# Mutating a minibinder against Protein yippee-like

The target was Protein yippee-like, from Eumetazoa.

Target sequence: MVVRGYSATVSWELWTSRSPLIGPRMGRIFLEHIGGARLFSCASCDTVLTNRNELISTRFTGATGRAFLFNKVVNLNYSEVQDRVMLTGRHMVRDVSCKNCDTKLGWIYEFATEESQRYKEGRVILERALVTESDGIEEHMGN

Starting minibinder: QEEKEDKELIYIMAKRMLEMARNEKEKDKERFKTMFKLFLKLMKKYKNDPEAFKIFYDFIKKILKQ

Modelled complex:
């Protein structure tokens, strides 16, 4: 992919052309569009993952520190389901990683044993340190 | 101690899977399959435990009734 406005090396194209282990799978990532303003993107590769309207809570904790719970996140790969014991009880989760660069980003809650925790089922944790928040195109264009 | 927590999980999973079966929602099909795989893994771990077997038997009986 070549983005107009980038006059220098686009790191994604340069990275793939210089990394033989990544060769032919270059560039053709089928990414979903989520829309909205105030986007959250993978800190490693800038792949858009979600937006501020999907944010449910900022009061979670992951391996890298503070973590955010989102209602809907796109462009993820999912691990097999795992049994995980947390302070809020036993959960079944899958680790999630960026679909484009495979960096681990957080987890999805598949099942919560405690009734008070069922609201998390189907929702995704992204660790704050592993994502960046930026303005969406609509916000820039909308005056 | 782990055994007590695992058997509680077995019971809770069976109850929740029965709830999913009654609701018949498309999104619950995949969650049911995921939970059932884990349920079977736990049942294999406790295959000689009469309490775990009773939970499994009751679950199967109720599923077949639905």
């Amino acid at each position: 992919m070549v983005v107009r406005g980038y006059s220098a090396t686009v790191s994604w194209e340069l990275w793939t052309s210089r990394s033989p282990l990544i060769g032919p799978r270059m560039g053709r990532i089928f990414l979903e569009h989520i829309g909205g303003a105030r986007l959250f993107s993978c800190a490693s590769c800038d792949t858009v993952l979600t937006n501020r309207n999907e944010l449910i809570s900022t009061r979670f904790t992951g391996a890298t520190g503070r973590a955010f719970l989102f209602n809907k996140v796109v462009n993820l790969n999912y691990s097999e389901v795992q049994d995980r014991v947390m302070l809020t009880g036993r959960h079944m989760v899958r680790d999630v990683s960026c679909k484009n660069c495979d960096t681990k980003l957080g987890w999805i809650y598949e099942f919560a044993t405690e009734e008070s925790q069922r609201y998390k089922e189907g929702r995704v944790i992204l660790e704050r340190a592993l994502v960046t928040e930026s303005d969406g195109i609509e916000e820039h264009m909308g005056n | 101690q782990e055994e007590k927590e695992d058997k509680e999980l077995i019971y809770i999973m069976a109850k929740r899977m029965l709830e999913m079966a009654r609701n018949e929602k498309e999104k619950d099909k995949e969650r049911f399959k995921t939970m059932f795989k884990l349920f079977l893994k736990l049942m294999k771990k406790y295959k000689n435990d009469p309490e775990a077997f009773k939970i499994f038997y009751d679950f199967i009986k109720k599923i077949l009734k639905q």

All structures and outcomes here were computed rather than measured, so any effect on binding, however plausible, is only a prediction.

## The first helix around position 16

The first step, R16K, ranked far lower than the starting design. In the binder's first helix, R16 had lain against target F111 and R118, hydrogen bonded to the A112 backbone and formed a salt bridge with E121. The lysine variant could not be placed reliably on the target. Since the charge was preserved, arginine's reach and flat guanidinium group probably mattered, despite the like charge of R118 nearby.

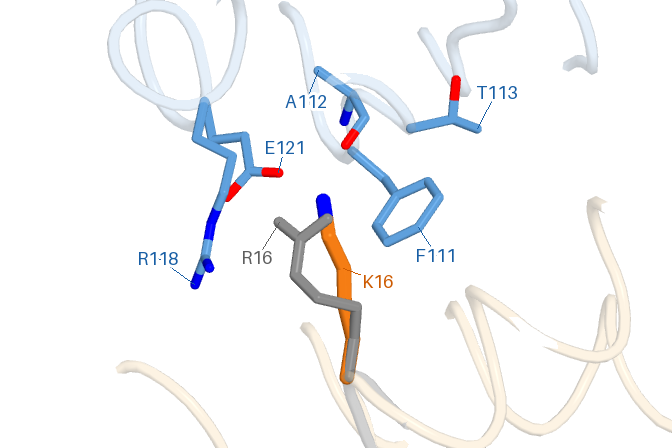
R16K overlaid on the earlier pose near target F111, A112 and E121, with the old side chain gray, the new one orange and target residues blue. Only one of the repeated predictions is pictured each time, with dashes for its possible hydrogen bonds; a bond that most other predictions lack is treated as absent in the text.

L9G/R16N/R31K also fell far below the start, with no dependable binding mode. Binder L9 had rested on target R90 and M92, while R31, in the second helix, had paired with E121. Glycine removed a side chain and asparagine was short and neutral, but their effects could not be separated from that of K31.

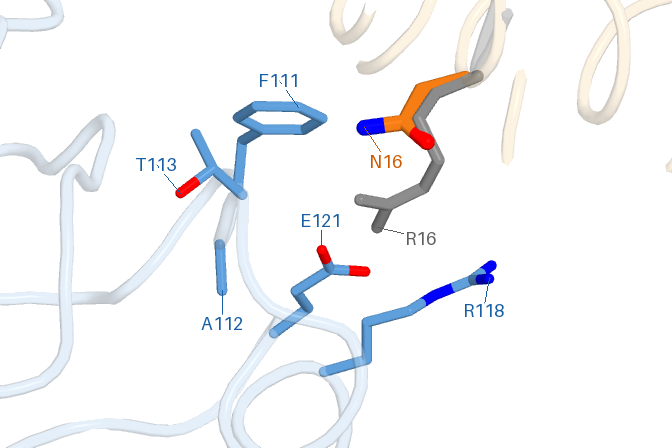
R16N overlaid on the earlier pose beside target F111, A112 and E121.

With E5Q/I12R/R16A, the ranking again dropped sharply. Binder E5 had made a backbone hydrogen bond with target R90, and I12 had covered F111 and T113. The variant's position was uncertain, and nothing suggested that an arginine one turn away could stand in for R16.

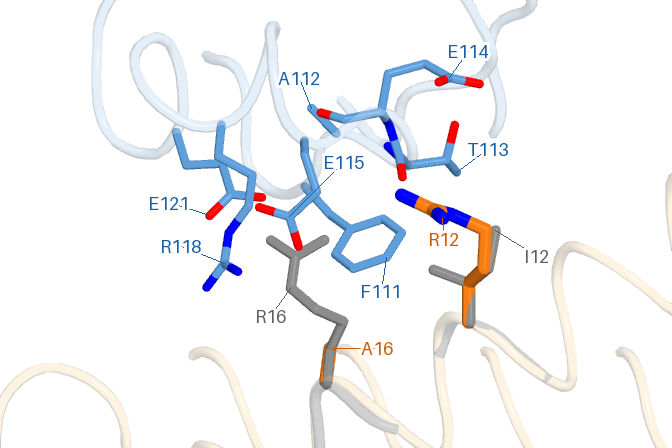
R16A and I12R overlaid on the earlier pose near target F111, T113 and E121.

L9I/R16E ranked far lower too. No trustworthy complex emerged, but in the original arrangement the glutamate would have faced target E121, turning attraction into repulsion. The branched isoleucine may also have fitted differently against R90 and M92.

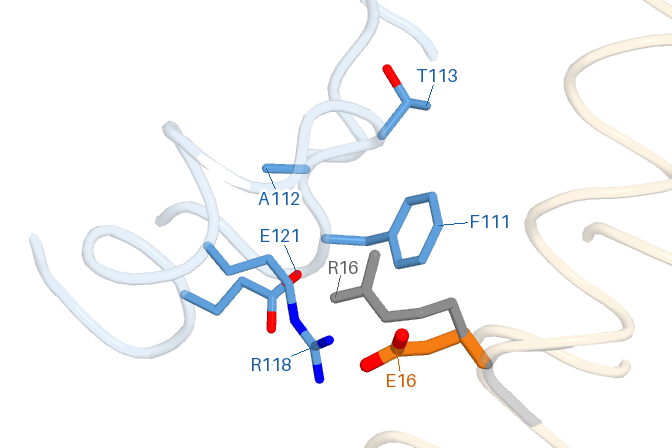
R16E overlaid on the earlier pose near target R118 and E121.

E5R/D6S/R16E ranked lower than the start. Besides reversing the charge at 16, it removed the acid at binder position 6 that had paired with target R90 and put a positive charge close by. Its placement was also unreliable, leaving the smaller drop unexplained.

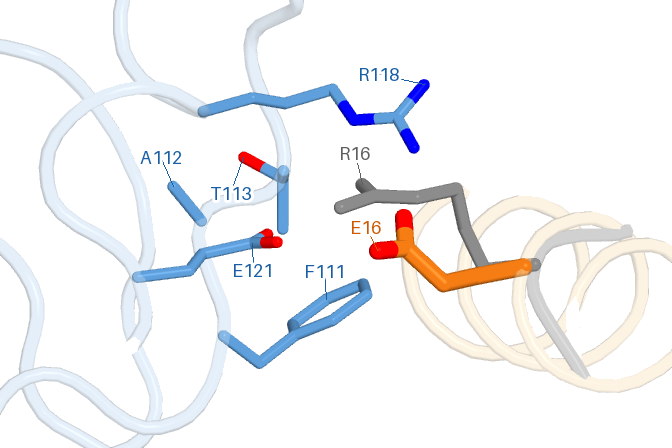
R16E from this variant overlaid on the earlier pose beside target F111, R118 and E121.

Next came R16Q/E19R/R31Y, which ranked far lower. It replaced both binder arginines that had paired with target E121, along with E19, the partner of target R118. Disrupting this charge network could explain why no convincing complex formed. The starting design remained the current lead.

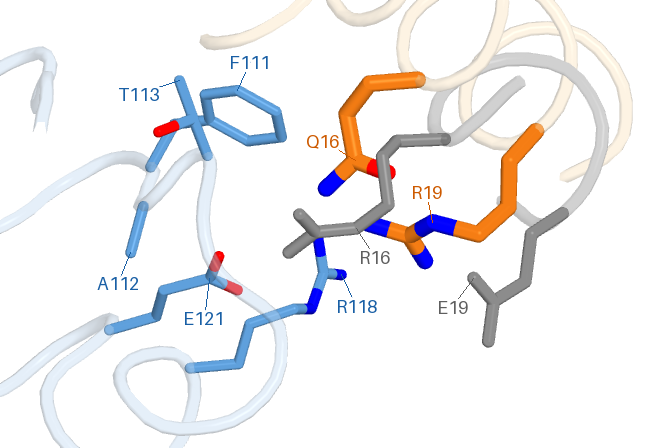
R16Q and E19R near target F111, R118 and E121.

## The second helix and the surface around M92

L42F ranked higher and became the current lead. Binder L42 had made no lasting contact, whereas the larger phenylalanine just reached target D83 and R90. Binder M13 also moved from target F111 to M92. The ring may have filled out the edge of the interface, though such light contact only partly explained the gain.

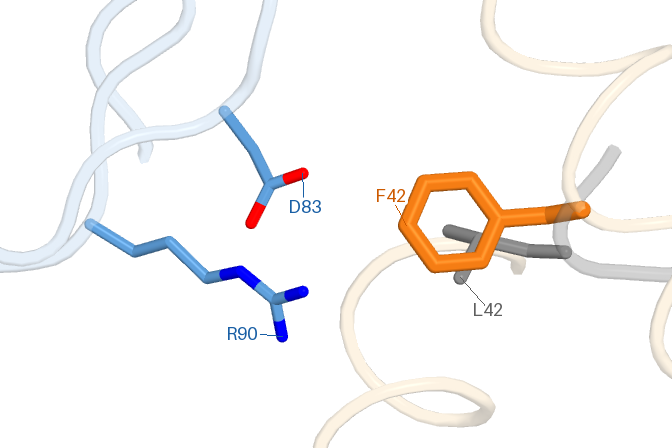
L42F beside target D83 and R90.

L38V raised the ranking further and was kept. Like leucine, the valine sat against target V81 and M92, so the differences lay elsewhere. Binder M13 regained F111, and R16 added a hydrogen bond to the T113 backbone and a salt bridge with E115, while R31 lost its salt bridge with E121. The smaller side chain perhaps let the helices settle differently.

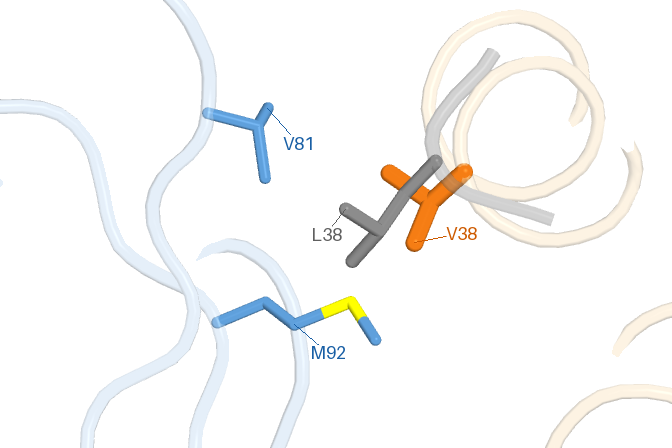
L38V against target V81 and M92.

R16D/R31Y/V38M came out far below the current lead and had no credible placement. Aspartate put a short acid where binder R16 had engaged target E115 and E121. Tyrosine replaced an arginine that lay along E110 and E121 and bonded to the E110 backbone, and methionine restored bulk at 38. Any of these could have contributed.

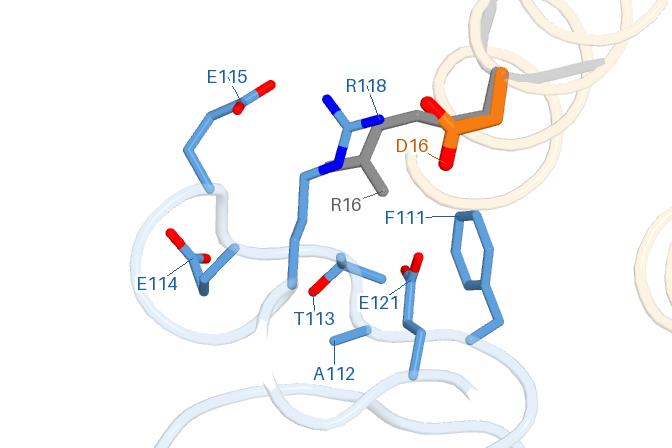
R16D overlaid on the earlier pose near target F111, E115 and E121.

## The side chains facing F111 and T113

I12L/M35L ranked far higher, giving a new current lead. Binder L12 touched target F111 and T113 as isoleucine had, and L35 added E110 to methionine's contact with F111. The binder shifted, restoring the R31 salt bridge with E121, while L9 left M92 and R16 gave up its bonds to T113 and E115. The leucines plausibly fitted better around the aromatic ring, though neither could be credited alone.

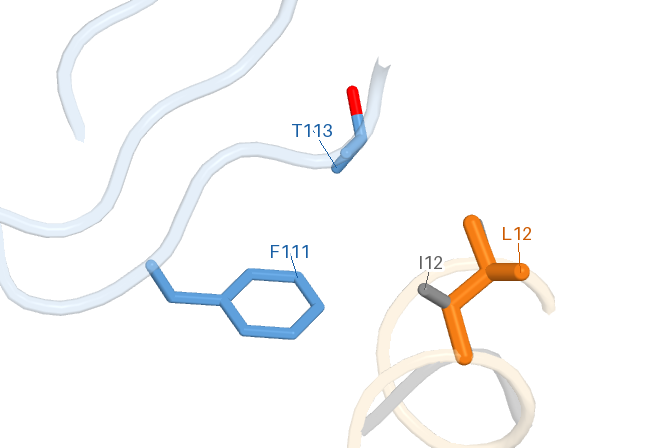
I12L beside target F111 and T113, with the old binder overlaid on the new pose.

L12I/L35M/K65N ranked far lower. It undid both leucines and changed a third-helix residue that had no stable target contact before or after. As the binder moved, position 12 lost target T113 and position 35 lost E110. Fresh contacts from binder L9 and V38 to M92, and from T34 to V81, did not compensate, which supported the value of the leucine pair.

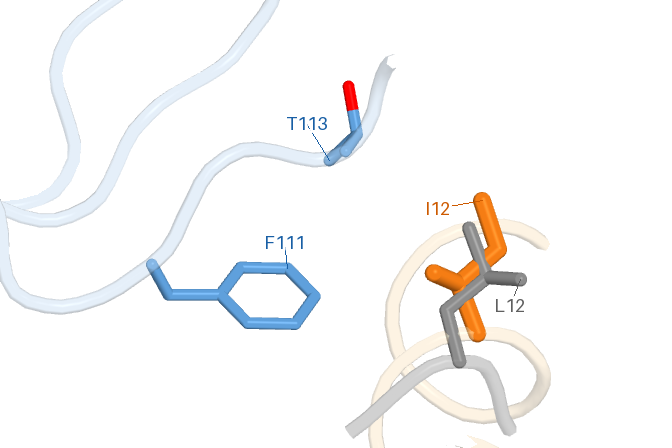
L12I next to target F111 and T113.

On its own, L12N caused a large fall in rank. Asparagine only grazed target F111 and T113, and the binder repositioned. A shorter, polar amide was probably a poor cover for this patch, which leucine had shielded with a nonpolar side chain.

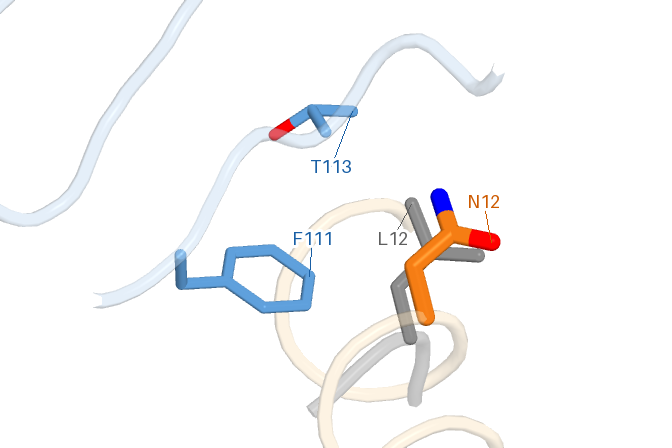
L12N facing target F111 and T113.

## The region between R90 and E114

E8R/L9T/L64K ranked higher and was carried forward. Binder E8 had had no regular partner, but arginine formed a salt bridge with the target loop residue E114. L9 had leaned on R90 and F111, whereas threonine stayed against R90 and hydrogen bonded to it. In the third helix, K64 lost leucine's faint contact with target S7 and S11. The binder shifted, and M13 gained contact with M92. The new polar interactions were plausible causes, although the mutations came together.

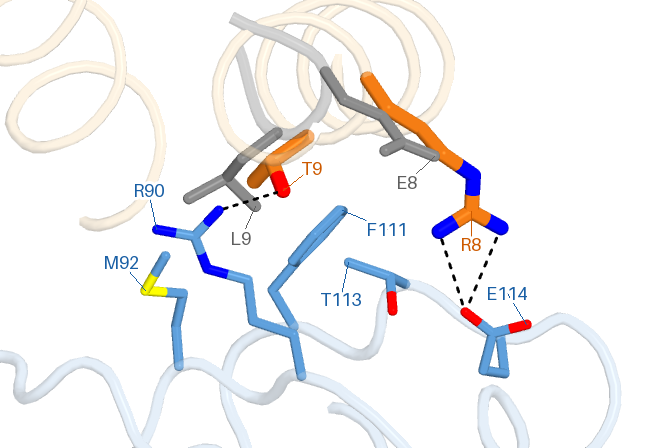
L9T and E8R near target R90, F111 and E114.

R8K/I10M/T34V left the ranking about level, so the current lead stayed. Binder K8 only brushed target E114, and position 10 remained out of contact. V34 kept threonine's contacts with R94 and E110 and added V81, while V38 picked up M92. The extra nonpolar contact may have offset the lost salt bridge, or neither mattered much.

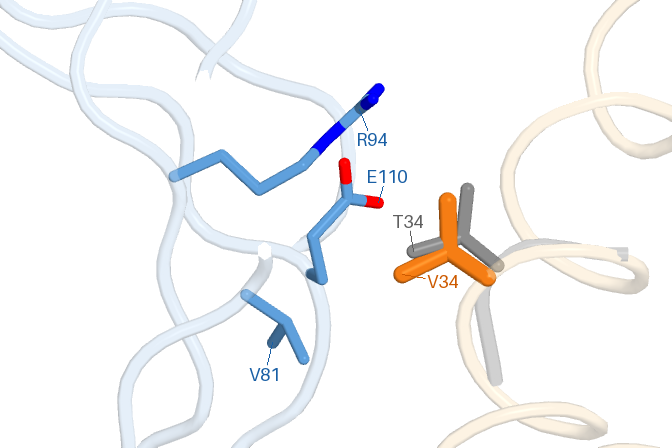
T34V near target V81, R94 and E110, with the old binder overlaid on the new pose.

T9I sent the ranking far down. Isoleucine touched target R90 and T113 but had no hydroxyl for the hydrogen bond. Binder E5 exchanged its backbone hydrogen bond with R90 for a salt bridge, and V38 gained M92. Threonine's small size and polar tip seemed to suit this arrangement, although earlier leads had accommodated leucine here.

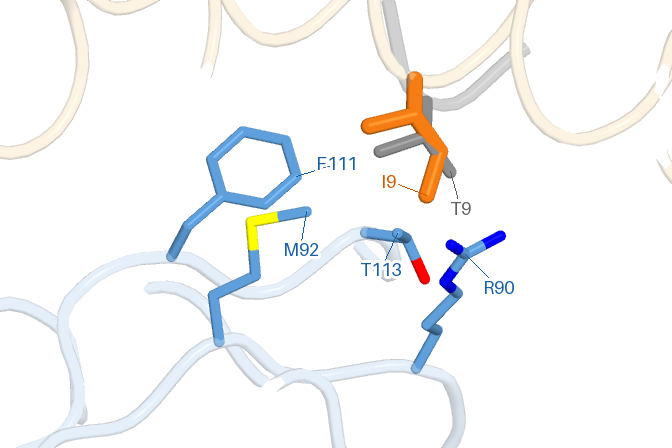
T9I among target R90, M92 and T113.

## The residues around E110 and E121

R8A/R31Y/V38P ranked far lower than the current lead. Binder A8 lost target E114. Y31 hydrogen bonded to the E110 backbone and to E121 but could not reproduce arginine's salt bridge. P38 still touched V81, though proline may have distorted the helix. In the shifted complex, binder D6 approached the like charge of D83, M13 left M92, R16 no longer lay against E121, and E19 lost R118. The damage was too widespread to assign to one mutation.

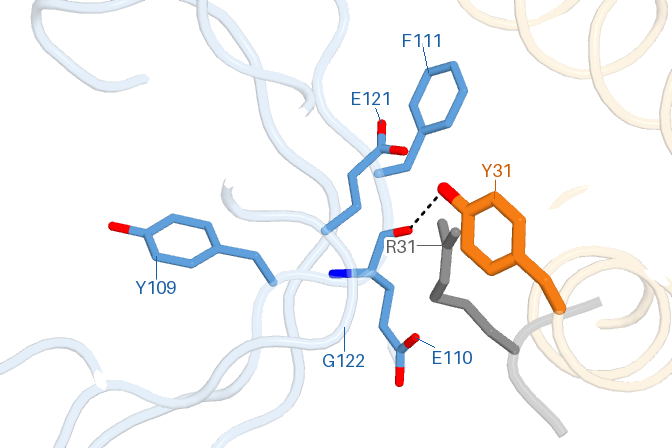
R31Y beside target E110, F111 and E121.

The single mutation R31H ranked lower. Histidine kept the hydrogen bond to the target E110 backbone but lost the salt bridge with E121 and the close fit along both glutamates. Binder R16 also stopped resting against E121. Because L38V had improved the ranking while losing that salt bridge, arginine's length probably counted as well as its charge.

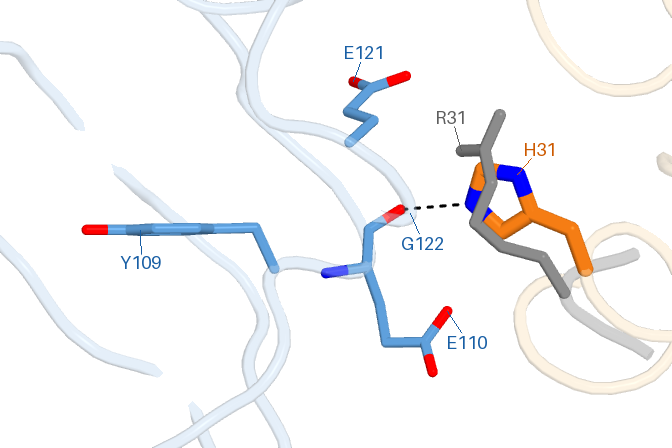
R31H near target E110 and E121.

M13L/R16K/R31P ranked far lower. Binder L13 kept target F111 but lost M92, and P31 made no persistent contact. K16 retained F111 and the E121 salt bridge, yet lacked the hydrogen bond to the A112 backbone. Binder E5 lost its backbone bond with R90, while V38 gained M92. The outcome agreed with that of R16K alone, though the proline could also have been costly.

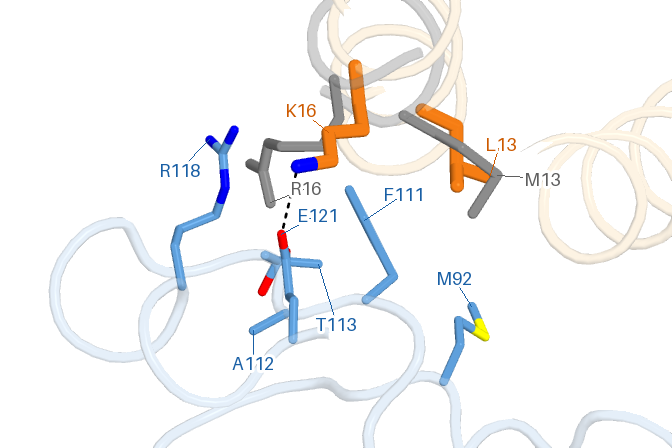
R16K and M13L near target M92, F111, A112 and E121.

## What this target wants from a binder

The best design overall carried E8R/L9T/I12L/M35L/L38V/L42F/L64K. It ranked far higher than the start, and its interface was predicted with confidence.

Final sequence: QEEKEDKRTIYLMAKRMLEMARNEKEKDKERFKTLFKVFLKFMKKYKNDPEAFKIFYDFIKKIKKQ

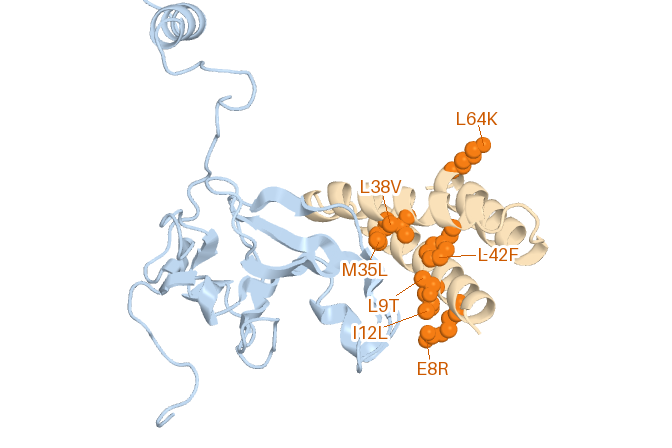
The final complex, with the target pale blue, the binder pale orange and side chains that differ from the start as orange spheres.

The predictions favored two helices laying nonpolar side chains across the target's strands and neighbouring loops. In the final model, binder M13 and L35 covered F111, L12 sat on T113, M13 and F42 met M92, and V38 touched V81. Leucines at 12 and 35 were preferred as a pair, as were the smaller valine at 38 and the aromatic ring at 42. Position 34, against target R94 and E110, appeared to accept threonine or valine.

Around that patch, the predictions favored long, complementary charged side chains. Arginine at binder position 16 joined F111, the A112 backbone and E121, and every variant that replaced it ranked lower. Arginine at 31 spanned target E110 and E121. Binder D6, R8 and E19 paired with target R90, E114 and R118 respectively, though none was tested alone, and threonine at 9 offered R90 a hydrogen bond.

The clearest things to avoid were lysine at 16, asparagine at 12, isoleucine at 9 and histidine at 31, each of which lowered the predicted ranking by itself. Acids facing E121 and prolines in the second helix also looked unfavorable, although they appeared only alongside other mutations.